Antibody Fv mutations against a DRBM domain-containing protein

The target is a DRBM domain-containing protein from a Deltaproteobacteria bacterium: MEAVLAAVYLDGGYQKLKEVVERLFGNIFMGSRSPLEFLNRDFKTRLQEFTQNEYKETPTYELEKETGPDHDKTFYVSVLVGDKKVGYGVGKSKKAAEQKAAEKALEVLQKEKNAQ

The starting Fv, with its heavy chain (HC) and light chain (LC) each numbered sequentially: VH: EVQLVQSGAEVKKPGESLKISCKGSGYNFADYSIGWVRQMPGKGLEWMGIIRIRTSRTRYSPSFQGQVTISADKSISTAYLQWSSLKASDTAMYYCARVDDYSGAFDFWGQGTLVTVSS VL: DIQMTQSPSSLSASVGDRVTITCRASQSVLSYLNWYQQKPGKAPKLLIYAASSLQSGVPSRFSGSGSGTDFTLTISSLQPEDFATYYCQQSRGFPRTFGQGTKVEVK

Co-folded model of the target and the binder:
Amino acid sequence: MEAVLAAVYLDGGYQKLKEVVERLFGNIFMGSRSPLEFLNRDFKTRLQEFTQNEYKETPTYELEKETGPDHDKTFYVSVLVGDKKVGYGVGKSKKAAEQKAAEKALEVLQKEKNAQ
Amino acid sequence: EVQLVQSGAEVKKPGESLKISCKGSGYNFADYSIGWVRQMPGKGLEWMGIIRIRTSRTRYSPSFQGQVTISADKSISTAYLQWSSLKASDTAMYYCARVDDYSGAFDFWGQGTLVTVSS
Amino acid sequence: DIQMTQSPSSLSASVGDRVTITCRASQSVLSYLNWYQQKPGKAPKLLIYAASSLQSGVPSRFSGSGSGTDFTLTISSLQPEDFATYYCQQSRGFPRTFGQGTKVEVK
């Protein structure tokens, strides 16, 4: 996604990037001062805005398991939207795993919306 | 072997309270949601609500919001459906069912609990 | 709420017939559409999930198709044990909703 948006900026400048971001994300853009600031927002925030806009739903995160020694644990997290699992992430902290699960969920849900 | 076993049939009078149960076995109960379905005599299936067992979060159909309480006790692998004051119109068969996390389908069903409310 | 409408409400059929039941959603449910069979005095049983996926233990004469708003359950050659009521259910939105049912009766 970032590479596609960067290509739009390089080809069409700031105004074109703004138009593309607004069309692809709808109201997700509303909290940002510029398209580039929008691209730097964390995935959990982006997912929450997307699911509230598209489905009136709030994501919830569940720790599936943790493995490894107490000083070097690996966390496995799923994210649910509408009581269905739509993303899964792995990380060295719960927050990192949740961010990866949210990134995957955005990919899955965006693909579902585009395939309609 | 996944099984959901519901409590037995009930005969009640209007105004009485009731709590029926759904006990899961053969799987990790906390890993799934349980839904409740009403079927009035001779009628179709009505989705009542769902509980995510791990978190105890509930969601209700608007038709049942405020009319029933869905709850669970993870330590005994049991979900509950509860009325504080039964009405004659609550006479129905009540099913619990396990929710598949990916499809949202009810993949395994309890045998049903018949509730009869008569004045 | 997403309304689910089944057609027909009932049908009469003979053993060996090809039976087709349709389900229409008032708005897109993508492929989040499930089919259940219920026999008198019994709990419903899942047949098809995700529009077209056959549940484990369900005979291959049952199949599902469709996406979006229009869905079909097909029984390729009706057997005596298939006389029952069939329900579709959407699992895309809240509340989840069932169709009104289709009763398949002996002709």

Every structure and binding outcome described here was predicted by computation, and none was measured.

Trial 1. LC L30S and LC F94H were made together on the starting design. L30, in CDR-L1, lay against target E112, and F94, in CDR-L3, rested on the target loop at G82 and D83. The pair ranked better and became the current lead. S30 only grazed target E112 and Q116, while H94 stayed on G82 and added a hydrogen bond to D83. Nearby, LC R92 gained a hydrogen bond to the backbone of target E54 and a contact with Y55. Both new side chains were more polar, which plausibly suited these acidic surroundings, but the trial could not separate their effects.

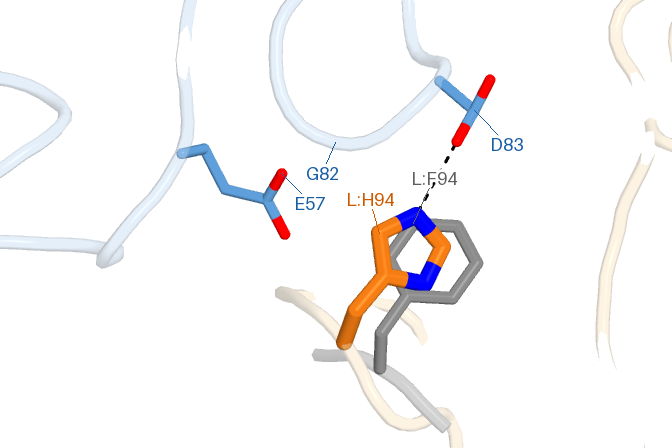
LC F94H beside target E57, G82 and D83, with the old side chain in gray, the new one in orange and target residues in blue. These views use one predicted model apiece and draw its polar contacts as dashes; the description keeps to bonds found in a majority of the models.

Trial 2. HC R52S was paired with HC G104N. R52, in CDR-H2, formed a salt bridge with target E62 despite sitting near the like-charged K85, and G104, in CDR-H3, only skimmed target K84. The variant ranked far worse than the current lead and was dropped. It could not be placed reliably on the target, so there were no new contacts to read. Serine has neither the reach nor the charge to pair with E62, and asparagine may have crowded a spot that suited glycine. Either could have been responsible.

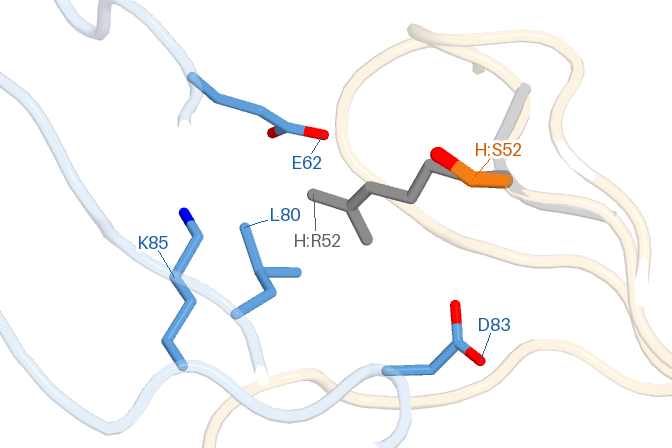
HC R52S with target E62, L80, D83 and K85, the variant superimposed on the earlier design's pose.

Trial 3. This trial combined HC V99S with LC H94F, a return to the original phenylalanine. V99, in CDR-H3, had only marginal contact with target D83, while H94 touched G82 and hydrogen-bonded to D83. The combination was computed to be favorable, and it took over as the current lead. S99 made no consistent target contact, and F94 lay across target E57, G82 and D83. D83 also changed partners, losing HC I50 but gaining a hydrogen bond from HC S33 and a contact with HC R52. The smaller residue at HC 99 may have let D83 settle against CDR-H1, though neither mutation was tested alone. The histidine's hydrogen bond was evidently dispensable.

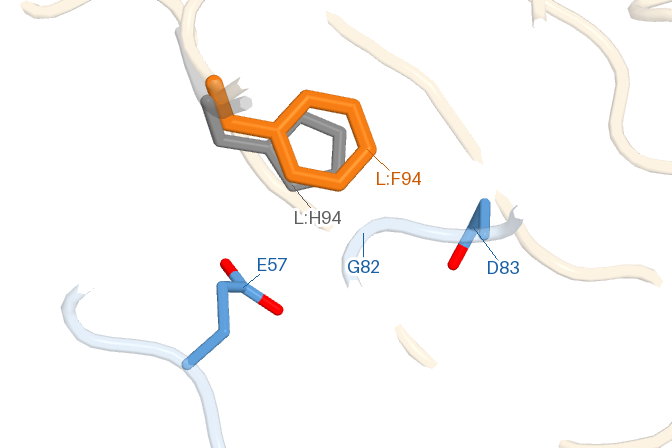
LC H94F next to target E57, G82 and D83.

Trial 4. LC S30L, on its own, put the starting leucine back in place of a serine that just brushed target E112. It ranked worse, so serine stayed. L30 made fuller contact with target E112 and Q116, but more contact was no advantage here. A likely reason is that leucine covered polar groups without offering them hydrogen bonds. The result also suggested that L30S had contributed to the gain in trial 1.

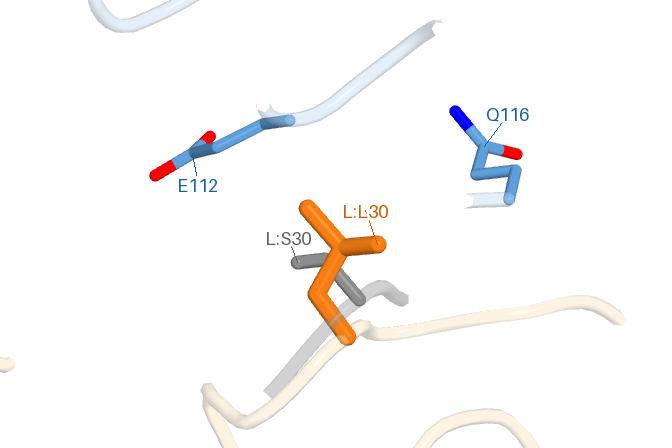
LC S30L alongside target E112 and Q116.

Trial 5. The mutations were HC S33A and HC Y102I. S33, in CDR-H1, donated a hydrogen bond to target D83, and Y102, in CDR-H3, leaned on target K85. Together they were computed to be strongly unfavorable and were not kept. A33 had no lasting target contact, and I102 hardly reached K84 or K85. HC R52 also came off D83, and HC R57 lost a salt bridge to target E57. Alanine lacks the hydroxyl that served D83, and isoleucine lacks a flat ring to lay along a lysine, so both could have contributed.

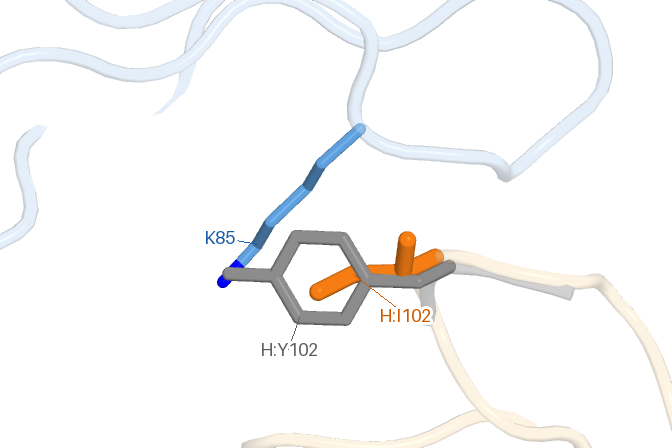
HC Y102I and target K85.

Trial 6. HC R59G went in with HC D101F. R59, in CDR-H2, formed salt bridges with target E57 and D83. D101, in CDR-H3, engaged target K85 through a backbone-to-backbone hydrogen bond, close packing and a salt bridge. This design ranked far worse, leaving the current lead in place. The prediction settled on no trustworthy binding arrangement. Glycine removed a positive charge from between acidic residues, and phenylalanine may have been too bulky beside the K85 strand, but the blame could not be divided.

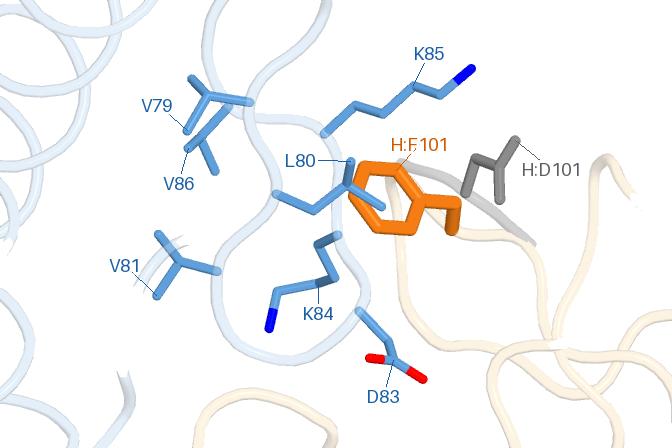
HC D101F, overlaid on the earlier design's pose, with target V79, L80, V81, D83, K84, K85 and V86.

Trial 7. Next came HC S33G and HC R59K. Both original residues bound target D83 in the model, S33 by a hydrogen bond and R59 by a salt bridge, and R59 also paired with target E57. The changes were computed to be highly unfavorable and were discarded. G33 lost its hold on the target, and K59 kept only the bridge to E57. HC R57 picked up a salt bridge to D83, while HC R52 lost contact with it. Positive charge near D83 was apparently not enough. The serine hydroxyl, or arginine's broad guanidinium group spanning both acids, may have been needed.

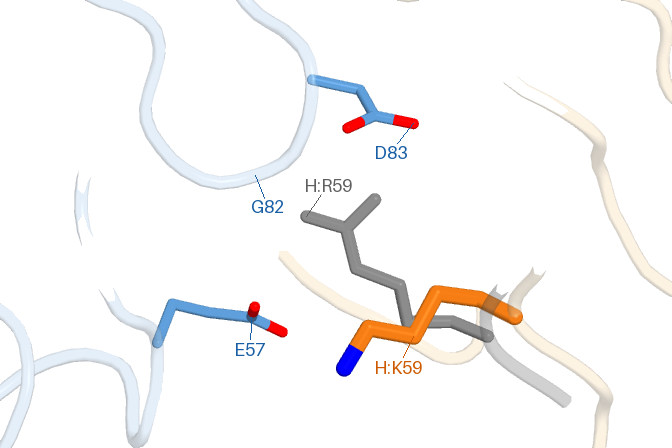
HC R59K with target E57, G82 and D83.

Trial 8. HC R52Y was combined with LC Y32K. R52 bridged to target E62 and lay against D83, close to K85. Y32, in CDR-L1, nestled against target K84 and E112 and hydrogen-bonded to the latter. Against the current lead, the pair ranked far worse and was set aside. No dependable pose emerged. Tyrosine could not replace the charge pairing with E62, and lysine, although complementary to E112, would have put a positive charge beside K84. Both designs lacking R52 fared badly, though each carried a second mutation.

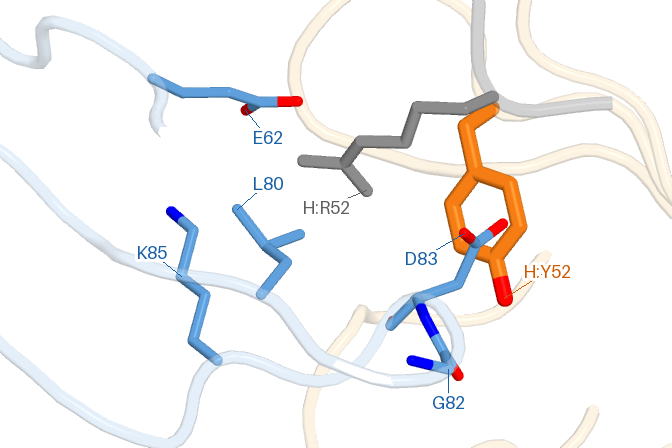
HC R52Y placed on the earlier design's pose, among target E62, L80, G82, D83 and K85.

Trial 9. HC D101P was the only mutation, replacing the aspartate that met target K85 through its backbone, by packing and with a salt bridge. The ranking was essentially unchanged, and the current lead was retained. P101 lost the salt bridge but preserved the packing and the backbone hydrogen bond. Proline has no amide hydrogen, so that bond presumably used its carbonyl. The negative charge seemed to be optional at this position.

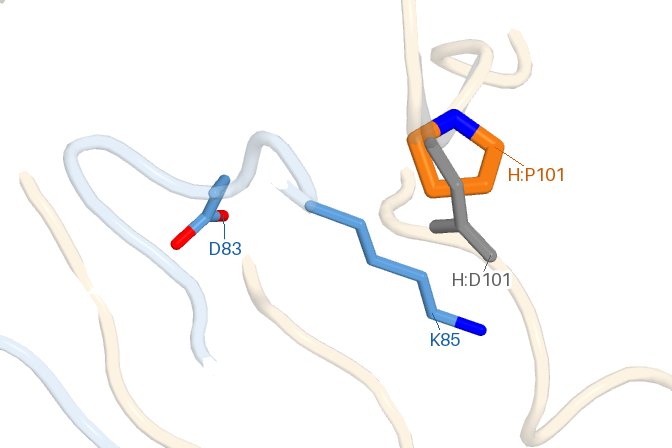
HC D101P near target D83 and K85.

Trial 10. Two lysines were introduced, HC R57K and HC S103K. R57, in CDR-H2, had a salt bridge to target E57, and S103, in CDR-H3, sat at the fringe of target K84. The computed effect was very unfavorable, and neither was carried forward. K57 merely grazed target T60, and K103 found no regular partner. HC S33 and R52 both lost target D83, and LC R92 lost its backbone hydrogen bond to K84. The shorter reach of K57, or repulsion between K103 and the target's K84 and K85, may have unsettled the wider interface.

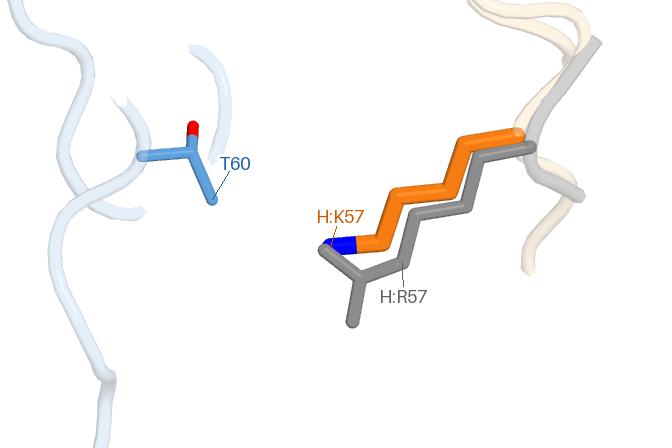
HC R57K and target T60, with the previous binder superimposed on the new pose.

Trial 11. LC Y32W and LC S91P both changed neighbors of target K84. Y32 lay against K84 and E112 and hydrogen-bonded to E112, while S91, in CDR-L3, hydrogen-bonded to K84 through its backbone. The variant ranked far worse and was rejected. W32 reproduced the tyrosine's contacts, but P91 was left only faintly touching K84. The HC shifted as well: S33 and R52 lost target D83, and R54 no longer lay against E62. New contacts from HC I50 to target D83, HC R57 to T60 and the HC Y102 backbone to K84 did not compensate. Proline may have distorted CDR-L3, although tryptophan's bulk could not be ruled out.

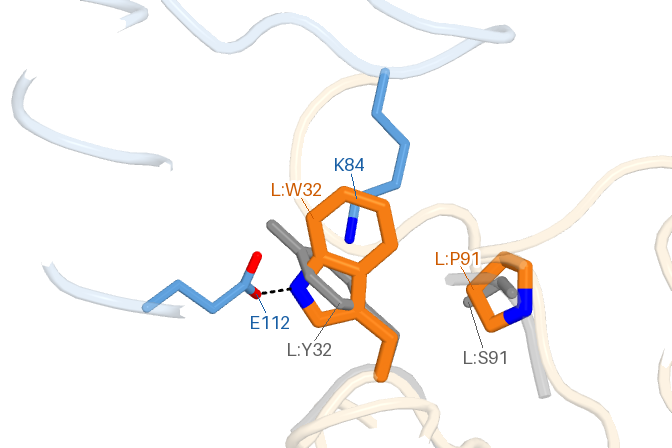
LC Y32W and LC S91P with target K84 and E112.

Trial 12. HC D101N, alone, swapped the carboxylate that paired with target K85 for an amide of similar size. It ranked better and became the current lead. N101 kept the backbone hydrogen bond and the packing against K85 while giving up the salt bridge, so the contacts did not explain the gain. Removing a negative charge near target D83 might have helped. However, proline removed it too without benefit, so asparagine's polarity or backbone freedom may also have mattered.

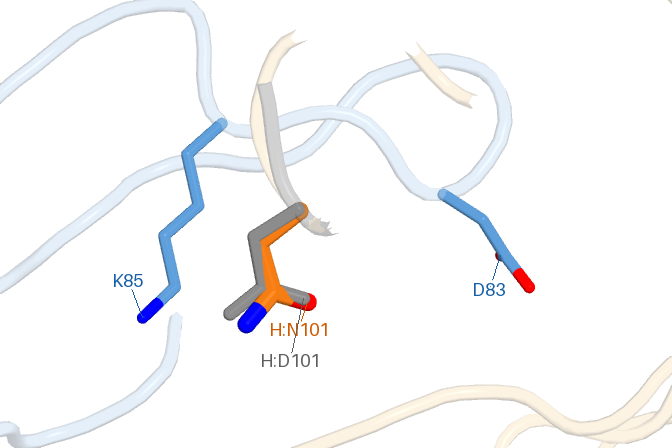
HC D101N beside target D83 and K85.

Trial 13. LC S28T was tested with LC R96Y. S28, in CDR-L1, touched and hydrogen-bonded to target Q116. R96, in CDR-L3, hydrogen-bonded to the backbone of target G82 while sitting near the like-charged K84. This pairing was computed to be strongly unfavorable, and the current lead stood. The Fv adopted a different pose, in which T28 brushed target E112 and Y96 hydrogen-bonded to K85. Losing the link to G82 may have freed the Fv to move, though the threonine could also have played a part.

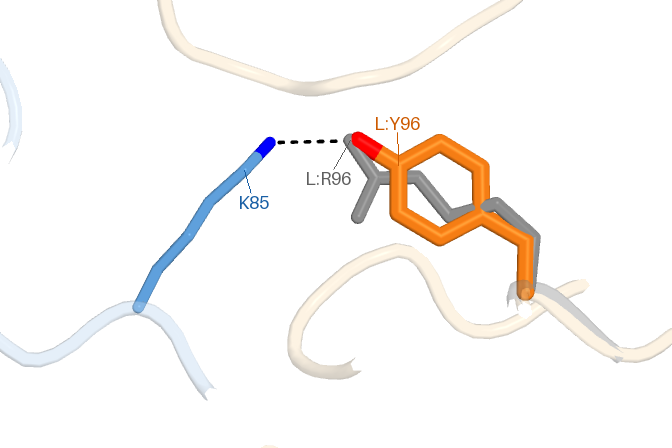
LC R96Y and target K85, with the previous binder overlaid on the new pose.

Trial 14. LC R96N alone replaced the arginine that reached the backbone of target G82 and lay near K84. The design ranked far worse and was not adopted. Again the pose changed, and N96 had no persistent target contact. This single mutation showed that R96 mattered in the predictions despite its like-charged neighbor. Its long side chain probably anchored the G82 loop in a way that neither asparagine nor tyrosine could.

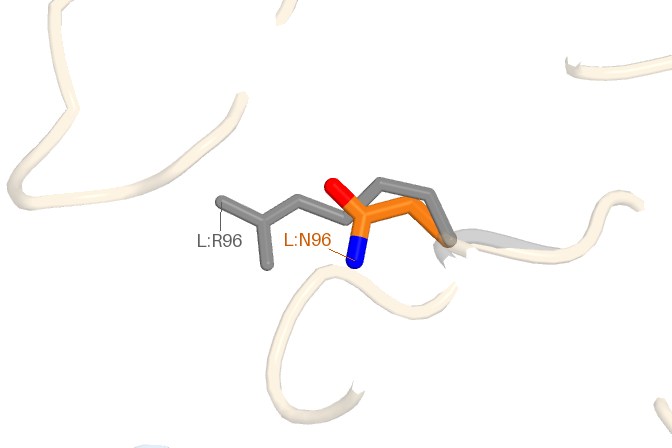
LC R96N, with the previous binder overlaid on the new pose and no target residue near enough to draw.

The best design overall came from trial 12 and carried LC L30S, HC V99S and HC D101N. It ranked far better than the start, and its interface was predicted with confidence.

Its sequence was: VH: EVQLVQSGAEVKKPGESLKISCKGSGYNFADYSIGWVRQMPGKGLEWMGIIRIRTSRTRYSPSFQGQVTISADKSISTAYLQWSSLKASDTAMYYCARSDNYSGAFDFWGQGTLVTVSS VL: DIQMTQSPSSLSASVGDRVTITCRASQSVSSYLNWYQQKPGKAPKLLIYAASSLQSGVPSRFSGSGSGTDFTLTISSLQPEDFATYYCQQSRGFPRTFGQGTKVEVK

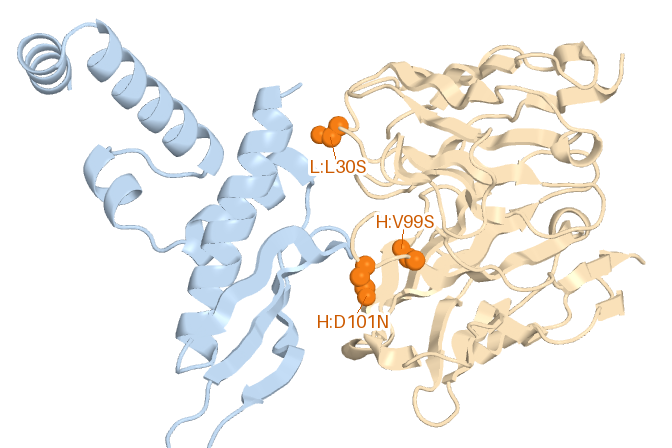
The final complex, with the target in pale blue, the Fv in pale orange and the side chains that differ from the start as orange spheres.

The predictions favored a binder that gripped the target from G82 to K85 and met the surrounding acids with arginines. HC R52 and R54 paired with target E62, HC R57 and R59 with E57, and LC R92 with E54. Target D83 was served by HC R59 and the hydroxyl of HC S33. The clearest single requirement was arginine at LC 96, reaching the backbone of target G82.

Around the target's lysines, the predictions favored backbone hydrogen bonds and aromatic rings. LC S91, R92 and Y32 held K84, while HC N101 and Y102 held K85, where a neutral amide ranked better than a salt bridge. A small polar residue was preferred to leucine at LC 30, and the best design had serine at HC 99 and phenylalanine over the target loop at LC 94.

The changes to avoid were replacing LC R96 and restoring leucine at LC 30. With less certainty, because they came in pairs, the predictions also disfavored replacing the CDR-H2 arginines at HC 52, 57 and 59 (even with lysine at the latter two), removing the HC S33 hydroxyl, losing the rings at LC 32 or HC 102, and putting lysine or proline beside target K84.